The target was a Knr4/Smi1-like domain-containing protein from Acinetobacter.

Target sequence: MRIKLIEVLTKNNWNIEERSYKGDENISGFDHLPIELQEILMNYKTISNPSDVAWFFTIAEIRGETESEFDWEELRHQSLDAAMNDVEINRINNFWDHHFCFLMSVKNGYSYLAICLEGKNKNKVVYGYEPEYEEVDVIFDSFDDFSNTLIKYISNQSRFRVFDQIF

Starting minibinder sequence: MEIEWNRKDWAKASKELHAKMPVLNKYLSKEVLERKKKKMKEAYKSANLFLEFLEEIRKDYEEVKKKYGV

Here is the predicted structure of the unmutated complex.
């Protein structure tokens, strides 16, 4: 199956590699993601922008099947390292237990996009960045909205300020 | 001069920090660690800030190794 987003990224010189092995995945929260996002993360090994400062966190990368040494839990660990008490620790862990980070950027410090897995913002896309990663902005109502907006942004058909910070 | 890091650059630097911090957490005082934790949060803002912080951590790490034989 051809995915429109992937076609546009390929035409615009993104780094894209298909995954050669597709084993069973037991990644917390993965089965709750929108189906198109599941297909993207499962079928591709690498999806990064031309300068390699922003990338999708594929299942291959999460499982350590790529050359990337980047930890999928990096932002949880950064926040926990700075936590001073159990209230902060519980808040941080509760946040990351209910948000699935699917894209990370190091263009302007660390930032990320995640899918909310539960609650009033379920299936919405949130944007967070250093140093208070868990204080997020809801920026899309769905992954489809994100995908369509990214396609237009990469194709120079529209501007989007948040994407200026990521890509 | 602003240093531009990509994913590989950041992953390598961050991995070094995460390898060294547990040793510092064990041997440095609470007061010193609190200051370093605040600075650590700000260091992720840019490659330049992170390199400055990482160099500080490298120095501390070597001092701890020498003092405590780790």
């Amino acid at each position: 199956m051809r995915i429109k987003l992937i076609e546009v990224l390929t035409k615009n010189n993104w780094n894209i590699e298909e995954r050669s092995y597709k084993g069973d995945e037991n990644i917390s929260g993965f089965d709750h993601l929108p189906i198109e996002l599941q297909e993207i993360l499962m079928n591709y090994k690498t999806i990064s922008n031309p300068s390699d400062v922003a990338w999708f966190f594929t299942i291959a990368e999460i499982r350590g099947e790529t050359e990337s040494e980047f930890d999928w839990e990096e932002l949880r660990h950064q926040s926990l390292d700075a936590a001073m008490n159990d209230v902060e620790i519980n808040r941080i862990n509760n946040f990351w237990d209910h948000h699935f980070c699917f894209l990370m950027s190091v263009k302007n410090g660390y930032s990320y996009l995640a899918i909310c897995l539960e609650g009033k913002n379920k299936n919405k896309v949130v944007y967070g960045y250093e140093p208070e990663y868990e204080e997020v902005d809801v920026i899309f109502d769905s992954f489809d909205d994100f995908s369509n907006t990214l396609i237009k942004y990469i194709s120079n058909q529209s501007r989007f300020r948040v994407f200026d910070q990521i890509f | 001069m602003e240093i531009e890091w990509n994913r590989k650059d950041w992953a390598k630097a961050s991995k070094e920090l995460h390898a060294k911090m547990p040793v510092l957490n064990k041997y440095l005082s609470k007061e010193v660690l609190e200051r370093k934790k605040k600075k650590m949060k700000e260091a992720y803002k840019s490659a330049n800030l992170f390199l400055e912080f990482l160099e500080e951590i490298r120095k501390d790490y070597e001092e701890v190794k020498k003092k405590y034989g780790v």

All structures and effects described here are computational predictions, and none has been tested in the laboratory.

The first variant, N6I, was predicted to destabilize the complex relative to the starting design. Binder N6, in the loop before helix 1, had rested against target D52, whereas the isoleucine variant could not be placed reliably on the target. A polar amide may suit this acidic neighbor better than a branched hydrocarbon does. The starting design remained the running best.

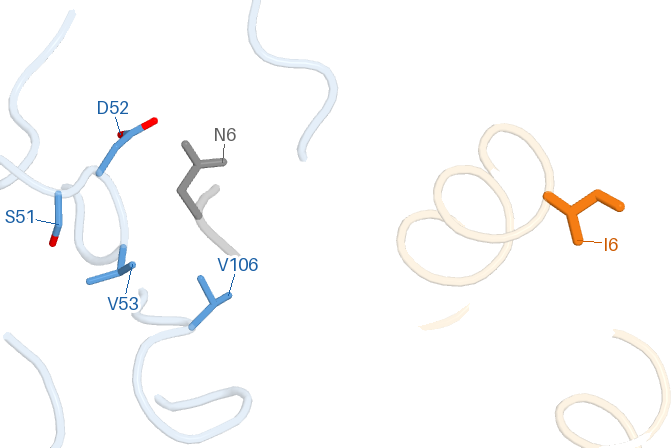
N6I, with the variant overlaid on the earlier pose, showing the old side chain in gray, the new one in orange and target S51, D52, V53 and V106 in blue. Here and below, any dashes link polar atoms that lie close in one sampled model; a bond that most other predictions lack is treated as absent in the text.

K39E was predicted to be neutral and was not kept. Neither lysine nor glutamate at this helix 2 position made a lasting contact with the target, which probably explains why reversing the charge mattered so little.

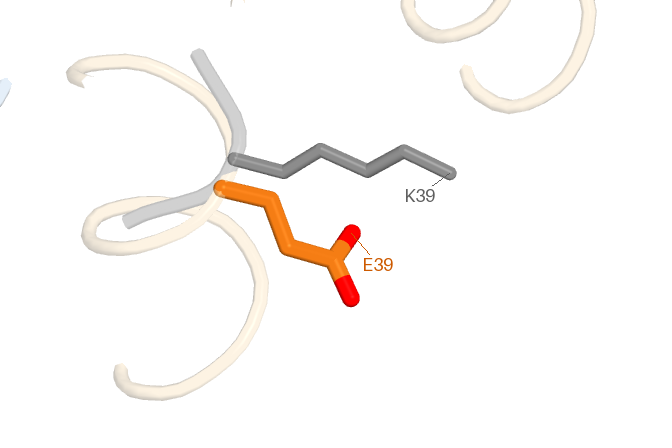
K39E, with no target residue near enough to be drawn.

With K41H, predicted binding was essentially unchanged. Binder K41, in helix 2, had packed against target A82 and P131 and formed a salt bridge with E132. Histidine retained only the P131 contact, while binder K30 gained one with target M84. The salt bridge thus appeared dispensable here, or its loss was offset. K41 was retained.

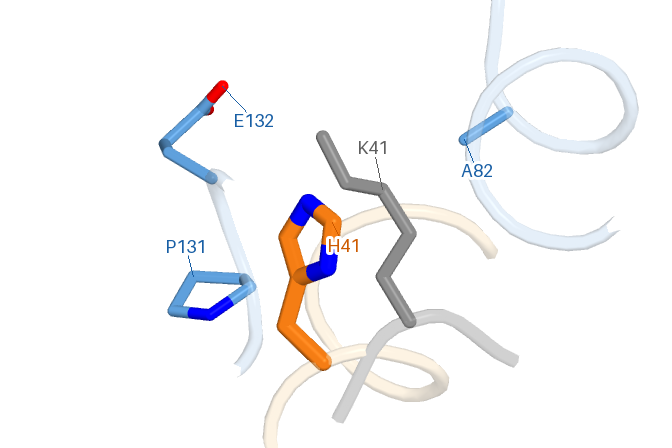
K41H beside target A82, P131 and E132.

H18R was predicted to stabilize the complex and became the running best. In helix 1, binder H18 had formed a hydrogen bond with target E74. Arginine instead made salt bridges with both E74 and D81 and lay against target H77. Its greater reach and dependable positive charge probably suited this acidic, helical stretch of the target.

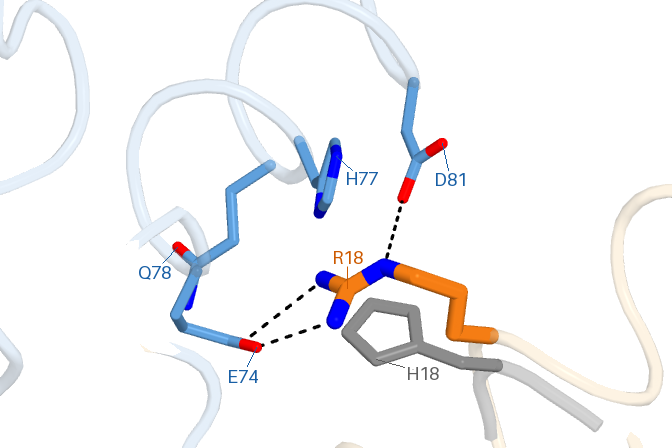
H18R with target E74, H77, Q78 and D81.

The combination R7L+E34D+K37R+Y44E was predicted to be strongly deleterious and was discarded. Binder R7, in helix 1, had formed salt bridges with target D52 and E61, a backbone hydrogen bond with D52 and a packing contact with W55. In helix 2, binder E34 had touched target M84, binder K37 had hydrogen-bonded to the target backbone at D81 and A83, and binder Y44 had rested on target Q78 and Y110. No dependable binding mode emerged for the variant. Removing a cation and adding an anion near an acidic surface could be costly, but no single change could be blamed.

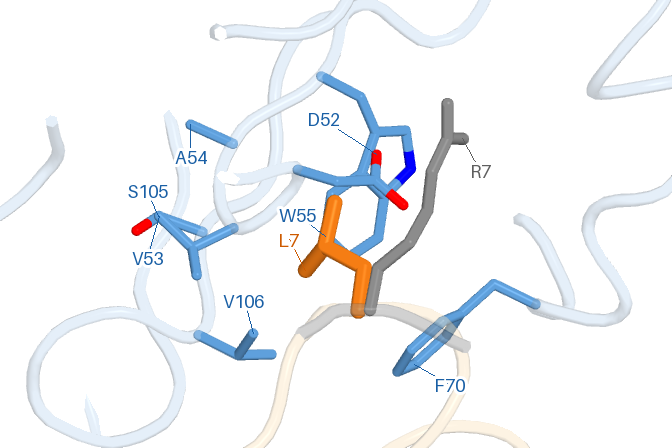
R7L, with the variant superimposed on the earlier pose, among target residues including D52, W55, F70 and V106.

Predicted binding was much weaker for R7V+E34S+K37M+K45L, which was also dropped. These changes removed the charged binder side chains that had met target D52 and E61 (position 7), M84 (position 34), the D81 and A83 backbone (position 37) and E130 (position 45). The placement of the variant was uncertain, so its contacts could not be assigned. Lost charge complementarity was a plausible cause, although the individual effects were not separable.

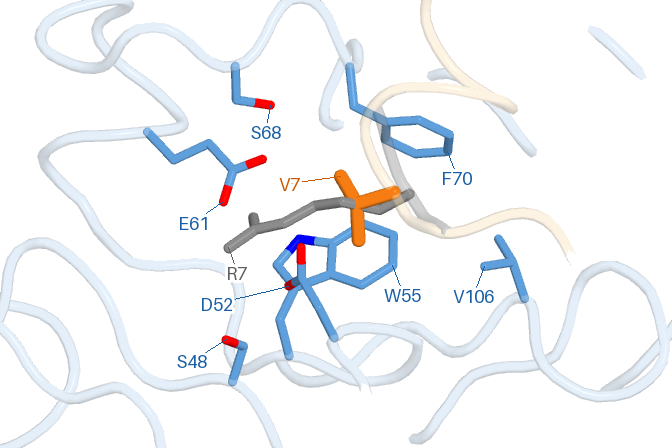
R7V among target residues including D52, W55, E61 and F70.

V32T was predicted to leave the stability of the complex about the same and was not adopted. This helix 2 position had no persistent target contact as either valine or the similarly shaped threonine. Binder K15 gained a hydrogen bond to the backbone of target E69, without evident benefit.

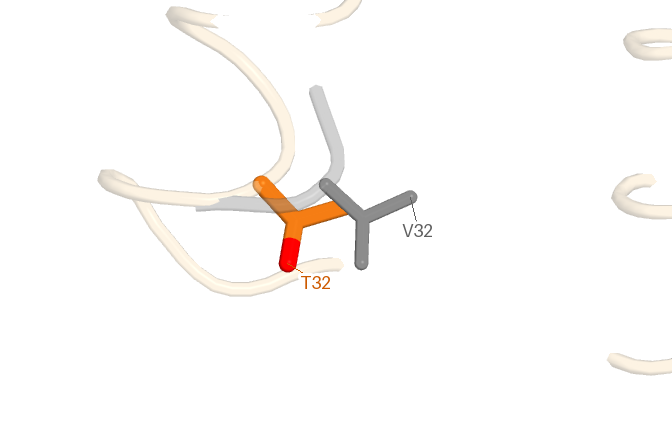
V32T, with no target residue within drawing range.

On its own, E34D was predicted to be neutral, and E34 stayed. The shorter aspartate still reached target M84. Binder K37 lost its contact with M84 and its hydrogen bond to the target D81 backbone, while binder Y44 gained packing against target E130. This tolerance suggested that E34D alone did not account for the outcome of R7L+E34D+K37R+Y44E.

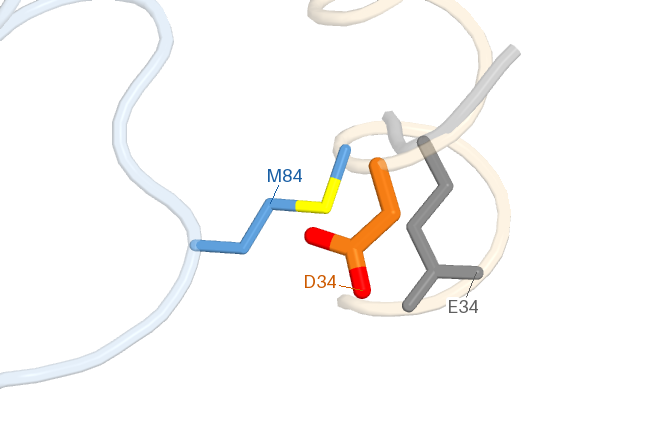
E34D next to target M84.

W5I was predicted to destabilize the complex severely and was rejected. Binder W5, in the N-terminal loop, had only grazed target V53 and V106, yet with isoleucine the binder had no well-defined position on the target. Such marginal contacts did not explain so large an effect. The bulky indole may have supported the binder's own structure near the start of helix 1.

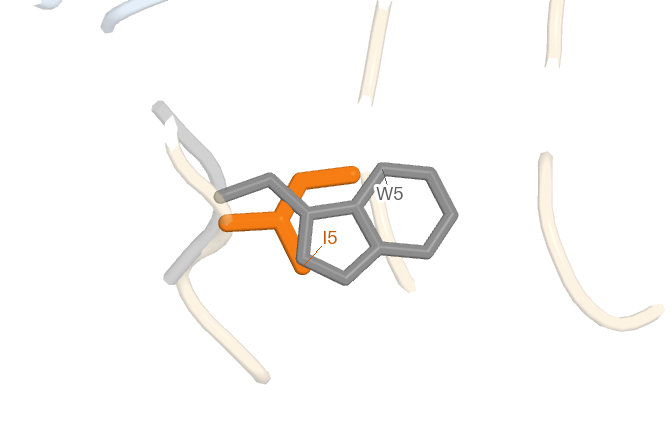
W5I, with no target residue close enough to appear.

For R7K, predicted binding was stronger, and the change joined H18R in the running best. Lysine preserved the backbone hydrogen bond with target D52, the packing against D52 and W55, and the salt bridge with E61. It gave up the salt bridge with D52 and added packing against target F70. The slimmer cation may have fitted better beside the aromatic residues in this background.

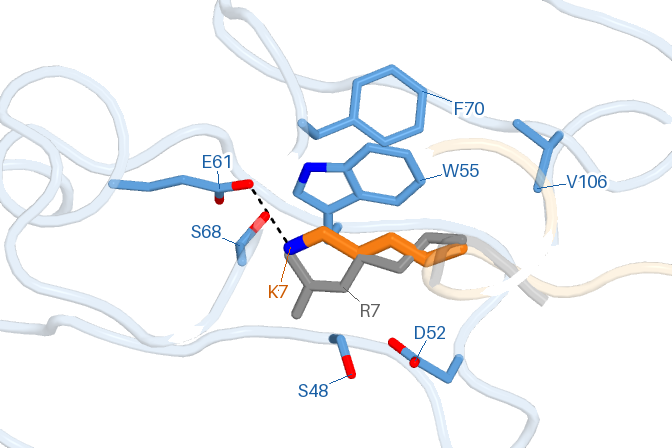
R7K with its target neighbors, including D52, W55, E61 and F70.

S14M was predicted to be highly beneficial and was carried forward. In the running best, binder S14 of helix 1 had made only glancing contact with target E74 and Y110. Methionine packed against target Q78 and Y110, although binder R18 lost its contact with target H77. The long, flexible, nonpolar side chain probably filled space beside the tyrosine ring that serine had left empty.

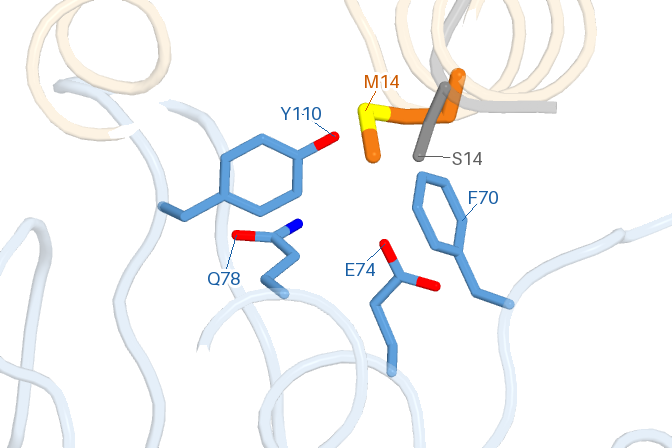
S14M with target F70, E74, Q78 and Y110.

The reversion K7R, now made alongside M14, gave much weaker predicted binding, so lysine stayed. Arginine kept the contacts that lysine had made and restored the salt bridge with target D52, while binder M40 lost its packing against target A82. These differences did not readily explain the size of the penalty, and an extra salt bridge was evidently no guarantee of a better prediction.

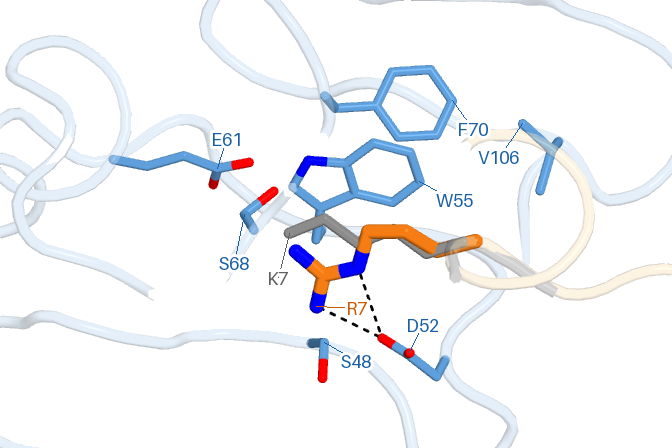
K7R among target residues including D52, W55, E61 and F70.

K41Y was predicted to be markedly deleterious and was set aside. Tyrosine still lay against target A82 and P131, but exchanged the E132 salt bridge for a hydrogen bond to the P131 backbone. Binder K37 lost packing against target A82, and binder M40 against both D81 and A82, although binder R18 gained a hydrogen bond to the target E69 backbone. Histidine had given up the same salt bridge without penalty in an earlier background, so a likelier cause was that the larger ring disturbed the seating of helix 2.

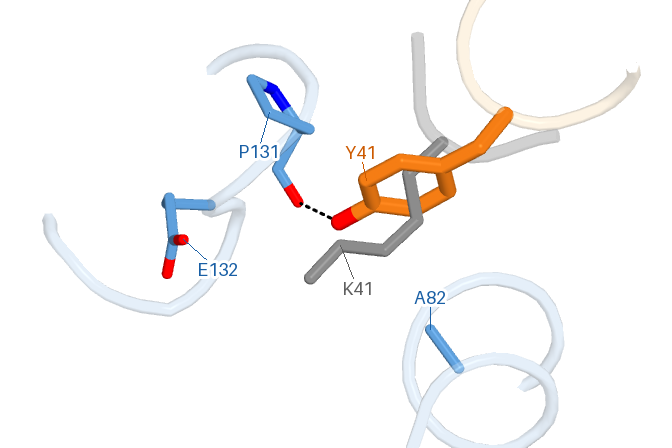
K41Y beside target A82, P131 and E132.

A large destabilization of the complex was predicted for Y44M, which was not kept. Binder Y44 had packed against target Q78, Y110 and E130. Methionine held on to Q78 and E130 but lost Y110, and a new contact between binder M40 and target Q78 did not compensate. The broad aromatic ring probably engaged target Y110 in a way that a flexible chain could not.

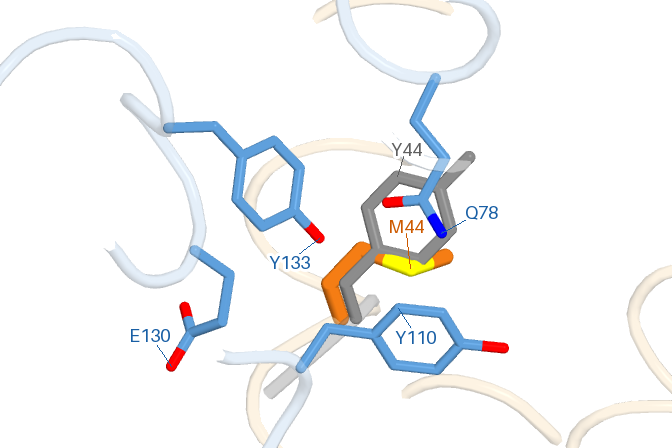
Y44M with target Q78, Y110, E130 and Y133.

Together, E4Q+K7R+A43S+A47P were predicted to stabilize the complex, and all four changes entered the running best. In the N-terminal loop, where binder E4 had lacked a stable contact, glutamine hydrogen-bonded to the backbone of target K107. Binder R7 regained the salt bridge with target D52 and now also packed against and hydrogen-bonded to target S68. Positions 43, in helix 2, and 47, in helix 3, had no regular target contact before or after. Elsewhere, binder K30 met target M84, and binder K45 formed a salt bridge with target E130. Because K7R alone had been strongly unfavorable, the accompanying changes presumably outweighed or altered its effect, but none could be credited individually.

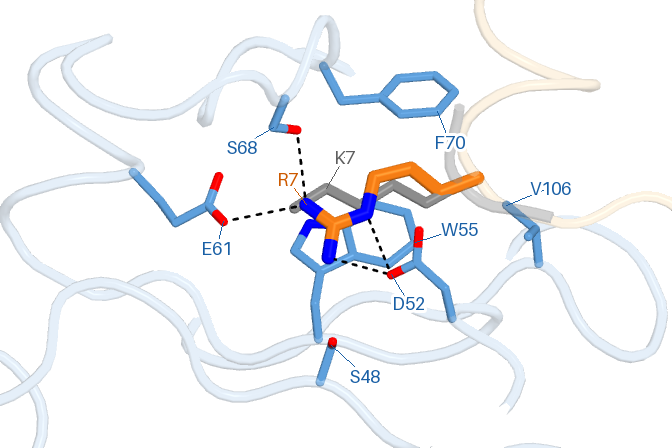
K7R with nearby target residues, including D52, W55, E61, S68 and F70.

E34N made predicted binding far weaker and was discarded. Asparagine lost the contact that binder E34 had made with target M84. Binder K30 also left M84, and in helix 1 binder M14 lost its packing against target Q78 and Y110. Since the similarly sized aspartate had been tolerated earlier, negative charge may have mattered more than length, perhaps by organizing the binder's nearby lysines.

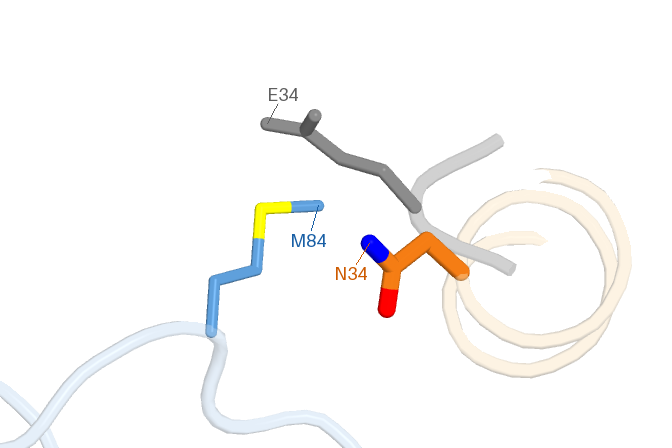
E34N next to target M84.

The best design overall carried E4Q+S14M+H18R+A43S+A47P, with position 7 back at its original arginine. Its predicted binding was much stronger than that of the starting design, and its interface was modelled with confidence.

Final sequence: MEIQWNRKDWAKAMKELRAKMPVLNKYLSKEVLERKKKKMKESYKSPNLFLEFLEEIRKDYEEVKKKYGV

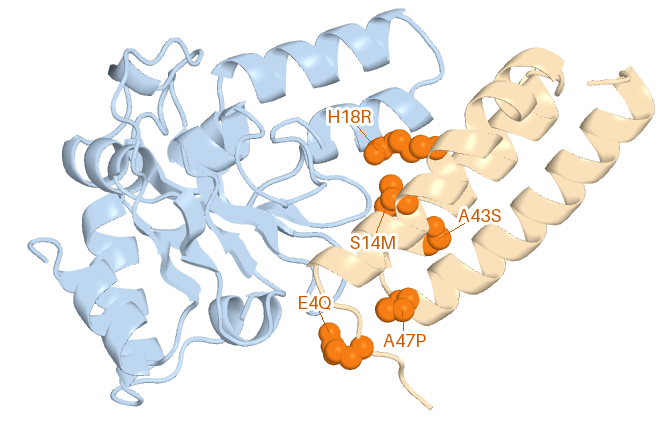
The whole final complex, with the target in pale blue, the binder in pale orange and the side chains that differ from the starting design as orange spheres.

Overall, the predictions favored a binder that met the target's acidic residues with long cations and surrounded target Y110 with nonpolar and aromatic side chains. In helix 1, this meant arginine at position 18 to bridge target E74 and D81, and a cation at position 7 beside target D52, W55 and E61, with the choice of lysine or arginine depending on the rest of the sequence. Methionine at position 14 gave the largest predicted gain of any single change. It shared target Y110 with binder W10, which was never varied, and with binder Y44, where the aromatic ring was clearly preferred to methionine.

Along helix 2, the favored design had an acidic residue at position 34 beside target M84, and K37 and M40 against target D81 and A82. Binder K41 and K45 paired with target E132 and E130, respectively, and in the loop binder Q4 reached the target K107 backbone. Positions 4, 37, 40 and 45 were never changed alone, so their roles rest mainly on modelled contacts. The predictions argued against a neutral amide at position 34, tyrosine at position 41, and combinations that stripped cations from the interface. They also disfavored isoleucine in place of binder W5 or N6, even though these loop residues made little contact with the target.